# Engineering a minibinder against cytidylate kinase

The target was cytidylate kinase from Actinoplanes toevensis, an enzyme that phosphorylates CMP. A 67-residue minibinder was modelled against a largely helical site combining a leucine-rich patch with a group of arginines. All structures and binding outcomes described here were computed, and none was measured experimentally.

Target sequence: MTGPRTVVLNGDLGSGKTTVSVALAERLGVRRVSIGDLYRQMAAEHGMTALQFNLHAELDDKIDHHIDQLQHDIAASGEPLVVDSRLAWHFFRGAYKVHLVTDPLVAARRVLGRPGGPVEQYTSIEDACTQLAARSESERQRFLTRYGADKTRLQNYDLICDTTSASPADIVTRIIECAAAPACFLDPHRVRQTSSTESDGEIVVLHQNPHFFAVCGGLRLDAAVRAGETLIPVQLVNEAEKVP

Starting binder sequence: ESEADREARLLERLLRRLRERIPDSQEAFNFLMDLADDMGDDDGITITLNPDGSITLRTPSITVTVP

A model of the two together, with the target as the first chain:
Amino acid sequence: MTGPRTVVLNGDLGSGKTTVSVALAERLGVRRVSIGDLYRQMAAEHGMTALQFNLHAELDDKIDHHIDQLQHDIAASGEPLVVDSRLAWHFFRGAYKVHLVTDPLVAARRVLGRPGGPVEQYTSIEDACTQLAARSESERQRFLTRYGADKTRLQNYDLICDTTSASPADIVTRIIECAAAPACFLDPHRVRQTSSTESDGEIVVLHQNPHFFAVCGGLRLDAAVRAGETLIPVQLVNEAEKVP
Amino acid sequence: ESEADREARLLERLLRRLRERIPDSQEAFNFLMDLADDMGDDDGITITLNPDGSITLRTPSITVTVP
Repeated sequence: MTGPRTVVLNGDLGSGKTTVSVALAERLGVRRVSIGDLYRQMAAEHGMTALQFNLHAELDDKIDHHIDQLQHDIAASGEPLVVDSRLAWHFFRGAYKVHLVTDPLVAARRVLGRPGGPVEQYTSIEDACTQLAARSESERQRFLTRYGADKTRLQNYDLICDTTSASPADIVTRIIECAAAPACFLDPHRVRQTSSTESDGEIVVLHQNPHFFAVCGGLRLDAAVRAGETLIPVQLVNEAEKVP
Repeated sequence: ESEADREARLLERLLRRLRERIPDSQEAFNFLMDLADDMGDDDGITITLNPDGSITLRTPSITVTVP
């Protein structure tokens, strides 16, 4: 039980998922697998290009089942991995499940700042943010329809880390140090609050994707912002408990 | 007929079938962008949603546009 456990990561575009997963795999000394690697493997087995195979998978349920089965087989193999896939948490049920969240505007800037990025497709940073949110929602609906899996339910995951300001190294360190209990670490600057949430107690937040709203702990949040912290532990409100 | 020409015809056919499944241009574009992102930068795939609602898909060897 002392060897590394398989870790699966997901996060929207601009979350730093690739950077974190590469660094994590290096730190753990394990192989990294992406969903693209799986498609390329299957495509080769079917005599297709990866692009052709990916399109066929959407159009033909039999091919889609093969991709799902490949993920199940890899999960069953027992090899410790870092899996970088939007839905790996669904297929790798025994893995440590990490979900990356990012301020939508920051994520949009990262996407637009990439060399060769899709800058000419967007008229502004706000436009990019809106379109990326629409893409994320489209993906959520497809996964919900196909698998009954809602990627925005934070109860799916063992660790939630906010990549808005924290460095990739800090995120990797947090992933390695967390043991077993569910944990959520957010950038205090992006937690929204009102005066009614002012307290010095534990920081409790409500998740309404993509935003987080303080239920209490606002004085501790203010202190964290003043201290320049980029990741603070918070408690998530149960889905059954609403905040008025 | 080149290998690229054959590949382009197959790709165009697959994209037309996808558009039949997803008639909304924005939704089809969103799906294709997610597909390209899953495959990573190594494959050199770019997707464009044109002002007329058509979609252009580019690889290093192929450019295909579908309504």

The binder's first helix laid L10, L11, L14 and L15 against target L51, Q52, L55 and H56. Its second helix added L35 and M39 to that patch and presented D34, D37 and D38 to the group formed by target R86, R135 and R142. In a binder loop, D43 paired with target R40. Each round mutated the best design so far, called the incumbent, and was judged against it.

## Round 1: L32N+M39S

The L32N+M39S variant was predicted to bind more weakly and was set aside. In the second helix, M39 had rested against target A50 and L51, while L32 had grazed target L55. Both replacements were polar, so lost hydrophobic packing was a plausible cause, but the variant could not be placed reliably enough to check.

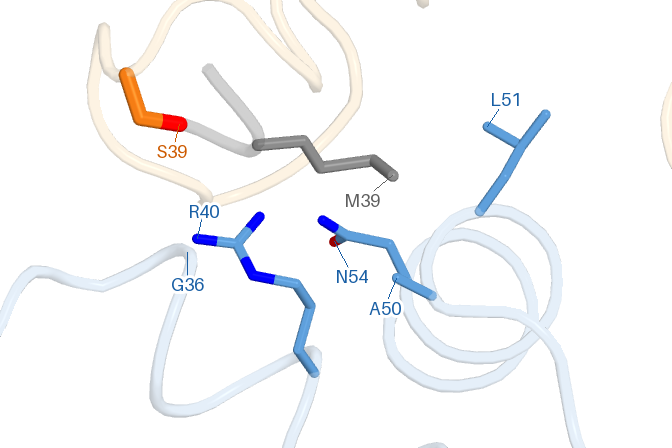
M39S, with the variant laid onto the earlier pose, showing the old side chain in gray, the new one in orange, and target R40, A50, L51 and N54 in blue. In every panel, a dashed line is a polar contact in that particular model; the description keeps to bonds found in a majority of the models.

## Round 2: R17Q+L35I

R17Q+L35I left predicted binding about the same, and the incumbent stayed. In the first helix, Q17 lay against target L59 as the arginine had. The branched isoleucine at binder position 35 kept target N54 but lost L55. New contacts, from binder F29 and M33 to target Q121 and P118 respectively, may have offset that loss.

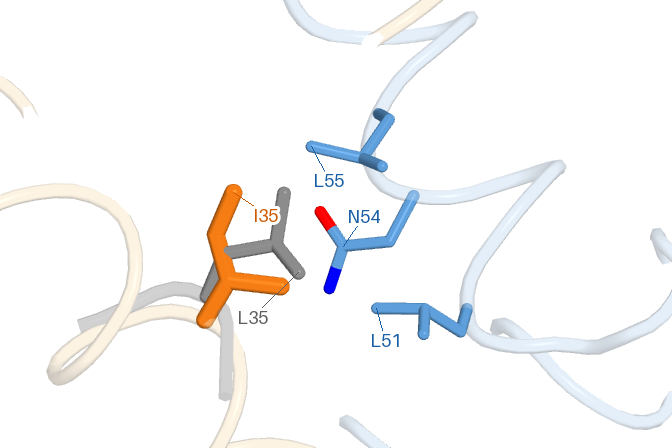
L35I beside target L51, N54 and L55.

## Round 3: R17Q+D34N

With R17Q+D34N, the predicted stability of the complex hardly changed, so neither mutation was kept. Binder D34 had formed salt bridges with target R86, R135 and R142. The similarly sized but neutral asparagine instead made hydrogen bonds with R86 and R135, suggesting that a compact polar group could stand in for the charge. Binder Q17 only brushed target L59.

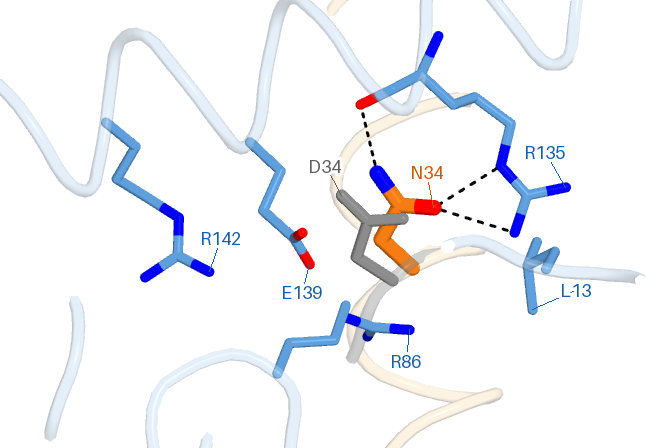
D34N among target R86, R135, E139 and R142.

## Round 4: L14F+D37E

L14F+D37E was predicted to destabilize the complex and was dropped. Binder L14 had nestled among target Q52, L55 and H56, while binder D37 had touched target L13 and paired with R135. Larger side chains may have fitted these places poorly, although no dependable pose emerged to show how.

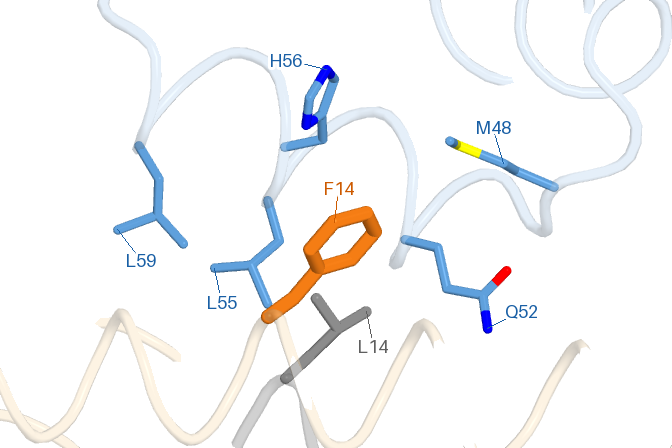
L14F with target Q52, L55, H56 and L59.

## Round 5: F29V+L35I

The F29V+L35I variant was predicted to bind about as tightly as the incumbent, which remained. Valine gave up binder F29's marginal contact with target Q121, and this time the isoleucine reached both target N54 and L55. Binder D41 gained a salt bridge to target R114 while binder D34 lost one to target R86, an apparently even exchange.

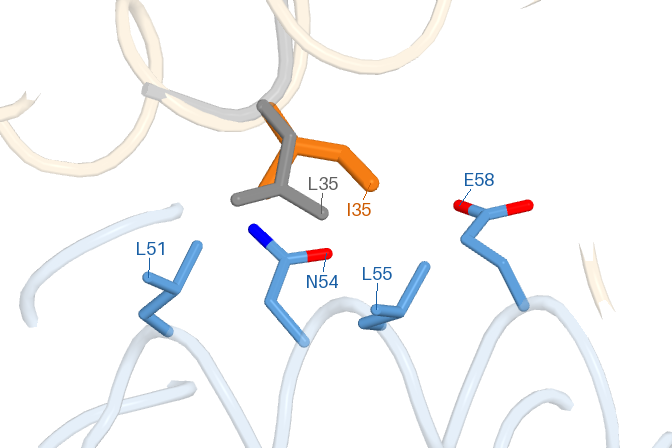
L35I alongside target L51, N54, L55 and E58.

## Round 6: I47V+L57R

For I47V+L57R, both in the binder's strands, the prediction was weaker binding, and the pair was discarded. Binder L57 had leaned on target L51, and binder I47 had lightly touched target Q121. A charged arginine probably suited the nonpolar L51 surface poorly, but the variant's placement was too uncertain to establish a cause.

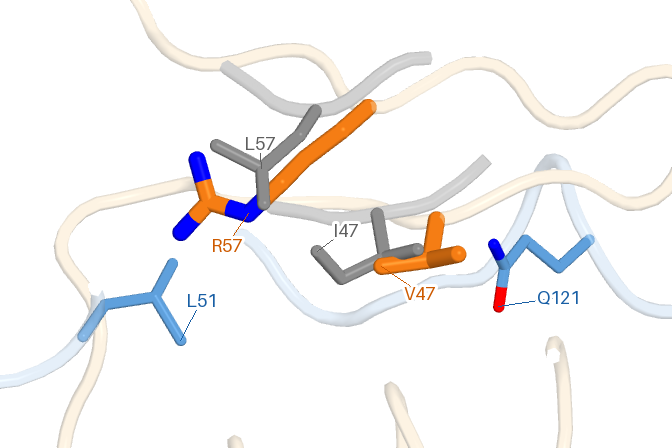
I47V+L57R with target L51 and Q121.

## Round 7: N30F+M39L

N30F+M39L was predicted to bind far more tightly and became the incumbent. In the second helix, N30 had contacted only target R135, whereas F30 spread across A134, R135 and S138. An aromatic ring can cover both an alanine methyl group and the hydrocarbon stem of an arginine.

Binder L39 preserved methionine's packing against target A50 and L51 and its backbone hydrogen bond to R40. Elsewhere, binder R17 gained a salt bridge to target D60, and binder D34 lost its bridge to target R86. The broader footprint of F30 offered an explanation for the gain, but neither mutation was tested alone.

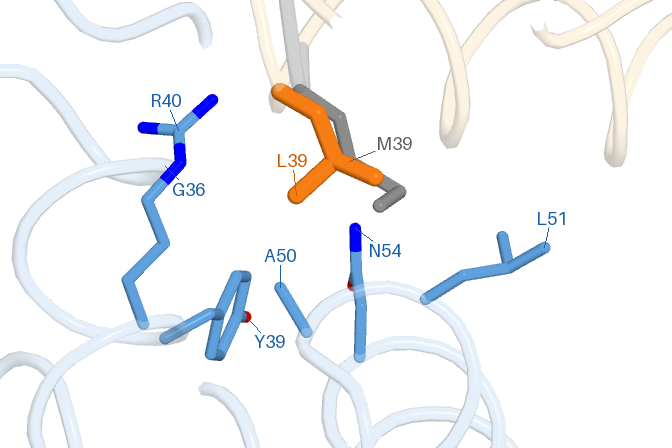
M39L near target Y39, R40, A50 and L51.

## Round 8: E7S+L32K

E7S+L32K was predicted to destabilize the complex greatly and was rejected. In the first helix, S7 still hydrogen-bonded to target Q52 but lacked glutamate's packing against T49. Binder K32 made no lasting contact where leucine had skimmed target L55. The binder also shifted, and its R17 and R21 lost their salt bridges to target D60 and D61. Since L32 had so little contact with the target, it may have served mainly to support the binder's own fold.

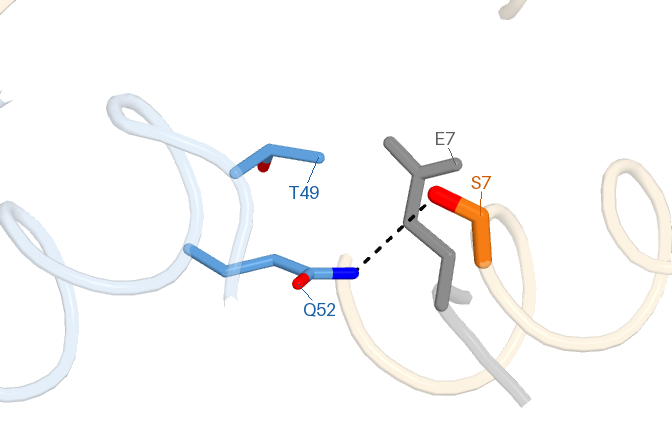
E7S next to target T49 and Q52.

## Round 9: L10E+R17Q

Predicted binding was essentially unchanged by L10E+R17Q, and the incumbent held. Binder L10 had sat against target M48 and Q52, whereas glutamate only grazed Q52 and H56. Binder Q17 kept target L59 but gave up the salt bridge to D60. Either these first-helix contacts contributed little, or the restored bridge from binder D34 to target R86 compensated.

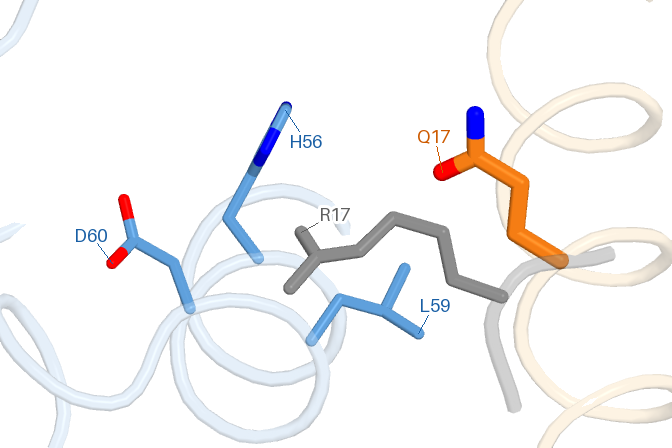
R17Q with target H56, L59 and D60.

## Round 10: F30E+D42E

The F30E+D42E variant was predicted to bind far more weakly and was not kept. Binder E30 touched the same target residues as the phenylalanine, A134, R135 and S138, but formed no salt bridge with the arginine. Drawing a carboxylate out of water without a partner is costly, which could explain why similar contacts gave such a different result. In the binder's loop, E42 made only a glancing contact with target R40, where aspartate had made no steady one.

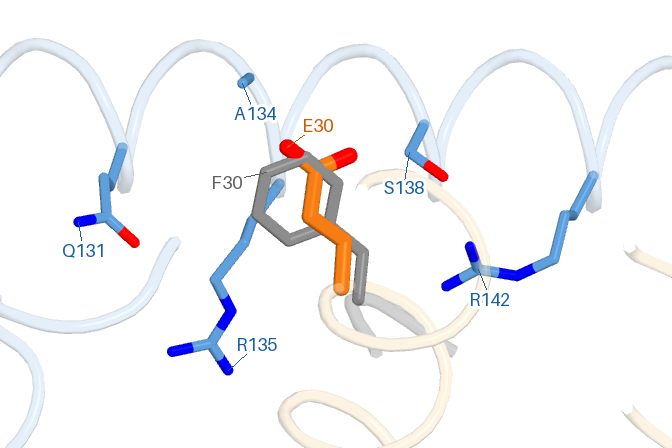
F30E against target A134, R135 and S138.

## Round 11: L35V+D37L

L35V+D37L weakened predicted binding, leaving the incumbent in place. Binder L35 had reached target N54, L55 and E58, but the shorter valine reached only N54. Binder L37 exchanged the salt bridge to target R135 for packing against L13 and P118. Those nonpolar contacts apparently did not repay the combined loss of reach and charge pairing.

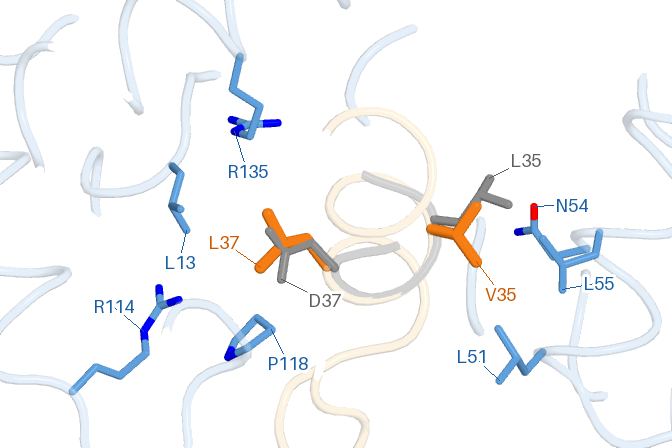
L35V+D37L with target L13, N54, L55, P118 and R135.

## Round 12: L35M+D43E

L35M+D43E was predicted to stabilize the complex, and both mutations were carried forward. Binder M35 kept packing against target N54 and L55 and reached L51 in place of E58, though without leucine's backbone hydrogen bond to N54. Binder E43 preserved the loop's salt bridge to target R40. Flexible methionine may have fitted the leucine patch better, or the longer glutamate may have met the arginine more easily.

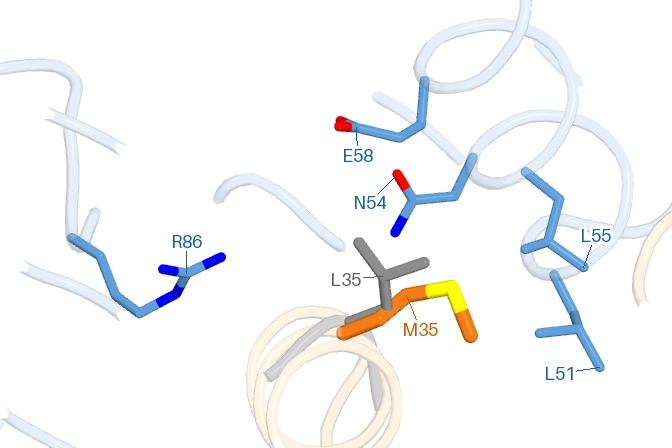
L35M amid target L51, N54, L55 and E58.

## Round 13: F29L+D34W

With F29L+D34W, the design was predicted to bind much more weakly, and the incumbent stood. Binder W34 contacted target L13, R86, R135 and E139 but forfeited the salt bridges to R135 and R142. Because neutral asparagine had been tolerated here, a bulky ring in polar surroundings seemed a likelier problem than lost charge alone. F29L merely traded a faint contact with target Q121 for one with E120.

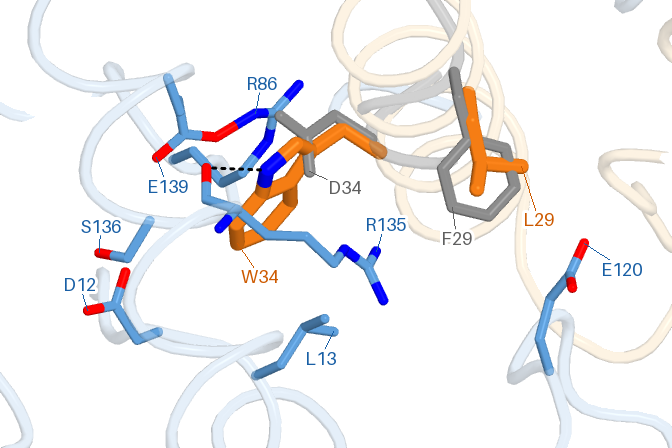
F29L+D34W with target L13, R86, E120, R135 and E139.

## Round 14: F30S+T48V

A less stable complex was predicted for F30S+T48V, which was set aside. Binder S30 retained target R135 but no longer covered A134 or S138. In the binder's first strand, V48 just reached target Q121, where threonine had made no steady contact. The result was consistent with a preference for a large nonpolar group at binder position 30.

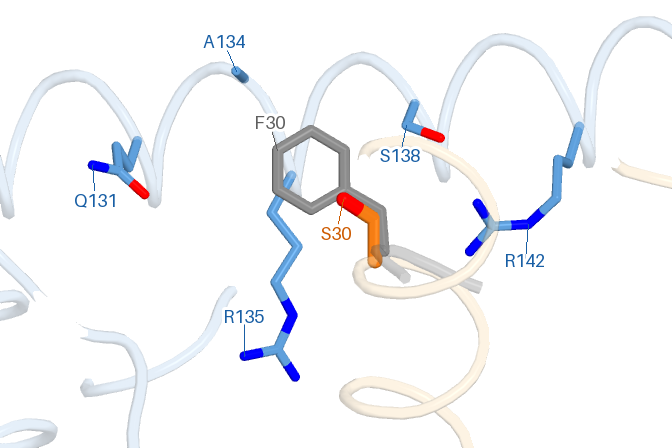
F30S beside target A134, R135 and S138.

## Round 15: L18M+D37E

L18M+D37E was predicted to bind more weakly and went no further. In the first helix, M18 lay against target L59 as leucine had. Binder E37 touched target L13 and paired with R114 instead of R135. Its charge was unchanged, so the acid's length and choice of partner may have mattered.

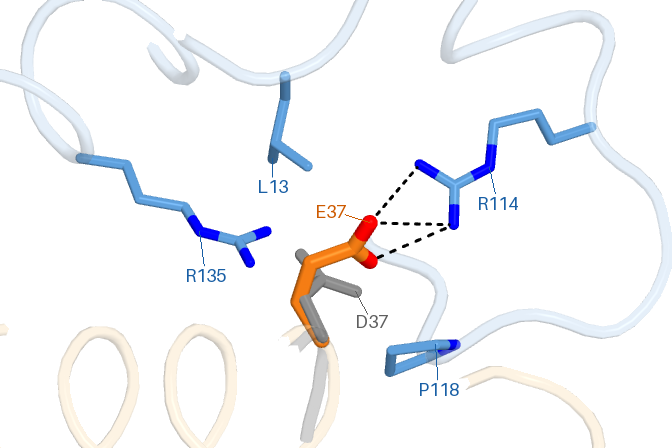
D37E near target L13, R114, P118 and R135.

## Round 16: E7L+L18F

The E7L+L18F variant was predicted to bind more tightly and replaced the incumbent. Binder L7 made a backbone hydrogen bond to target Q52, which glutamate had only brushed in the preceding incumbent. Binder F18 rested on target L55 rather than L59. Binder R6, L10 and L11 gained contacts with target G47, M48 and Q52 respectively, although binder R17 lost its bridge to target D60. Together, the mutations seemed to seat the first helix more snugly.

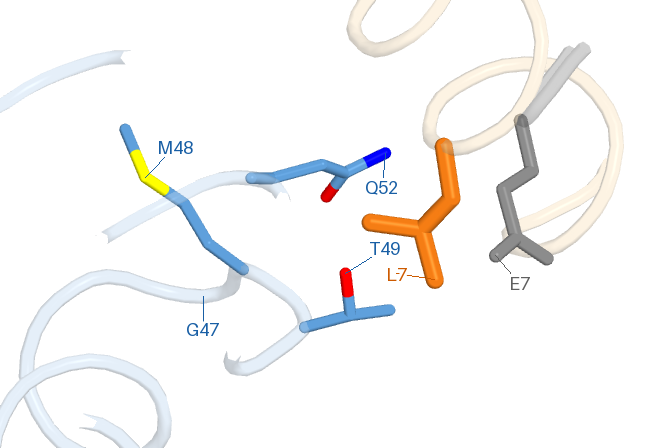
E7L alongside target G47, M48, T49 and Q52.

## Round 17: M33Q+D42E

M33Q+D42E was predicted to destabilize the complex and was not adopted. Binder Q33 kept the backbone hydrogen bond to target R135 and added packing against it, while binder E42 gained a salt bridge to target R40. Although binder L14 lost touch with target L59, the contacts did not clearly explain the decline.

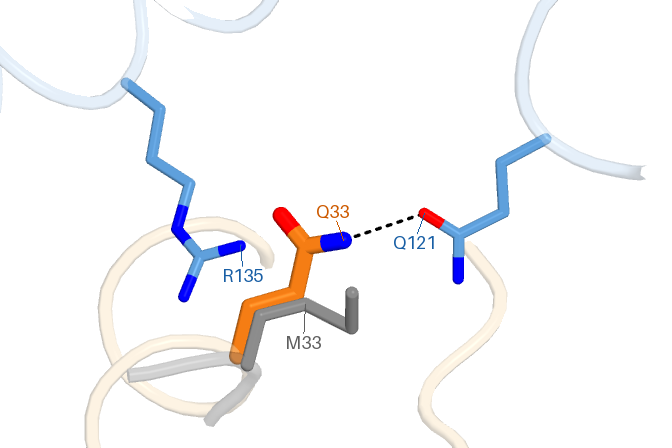
M33Q with target Q121 and R135.

## The resulting design and what the target wants

The best design came from round 16 and carried E7L+L18F+N30F+L35M+M39L+D43E. It was predicted to bind far more tightly than the starting binder, with a confidently modelled interface.

Final binder sequence: ESEADRLARLLERLLRRFRERIPDSQEAFFFLMDMADDLGDDEGITITLNPDGSITLRTPSITVTVP

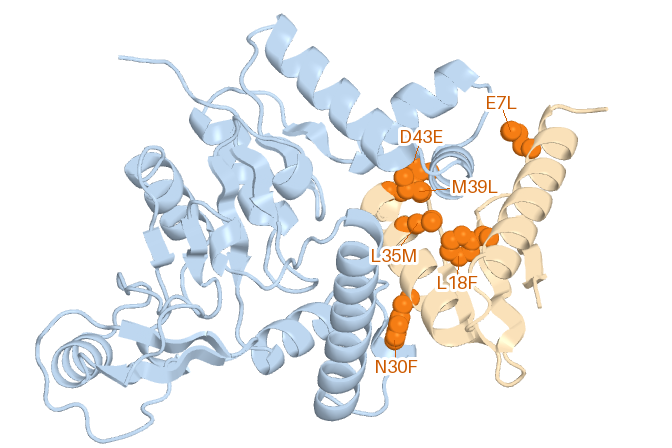
The whole final complex, with the target in pale blue, the binder in pale orange, and side chains that differ from the start as orange spheres.

Because mutations came in pairs, preferences at single positions remained inferences. The predictions favored broad nonpolar coverage around target L51, L55 and L59, supplied by binder L11, L14, L15, F18, M35, L39, I45 and L57, with L7 nearby at target Q52. They also favored a large hydrophobic side chain, here phenylalanine, at binder position 30 over target A134, R135 and S138.

For target R86, R135 and R142, the predictions favored compact polar partners: aspartate at binder positions 34 and 37, with asparagine tolerated at 34. Binder D38, never varied, also paired with target R86, and an acid at binder position 43 met target R40. Binder positions 10 and 17 appeared more forgiving.

The changes to avoid, on these predictions, were polar or charged replacements at binder positions 30, 32, 39 and 57, extra bulk at 14, 34 and 37, and a shortened side chain at 35. Added contacts alone did not ensure tighter predicted binding, which appeared to depend on matching each side chain's size and polarity to the surface it faced.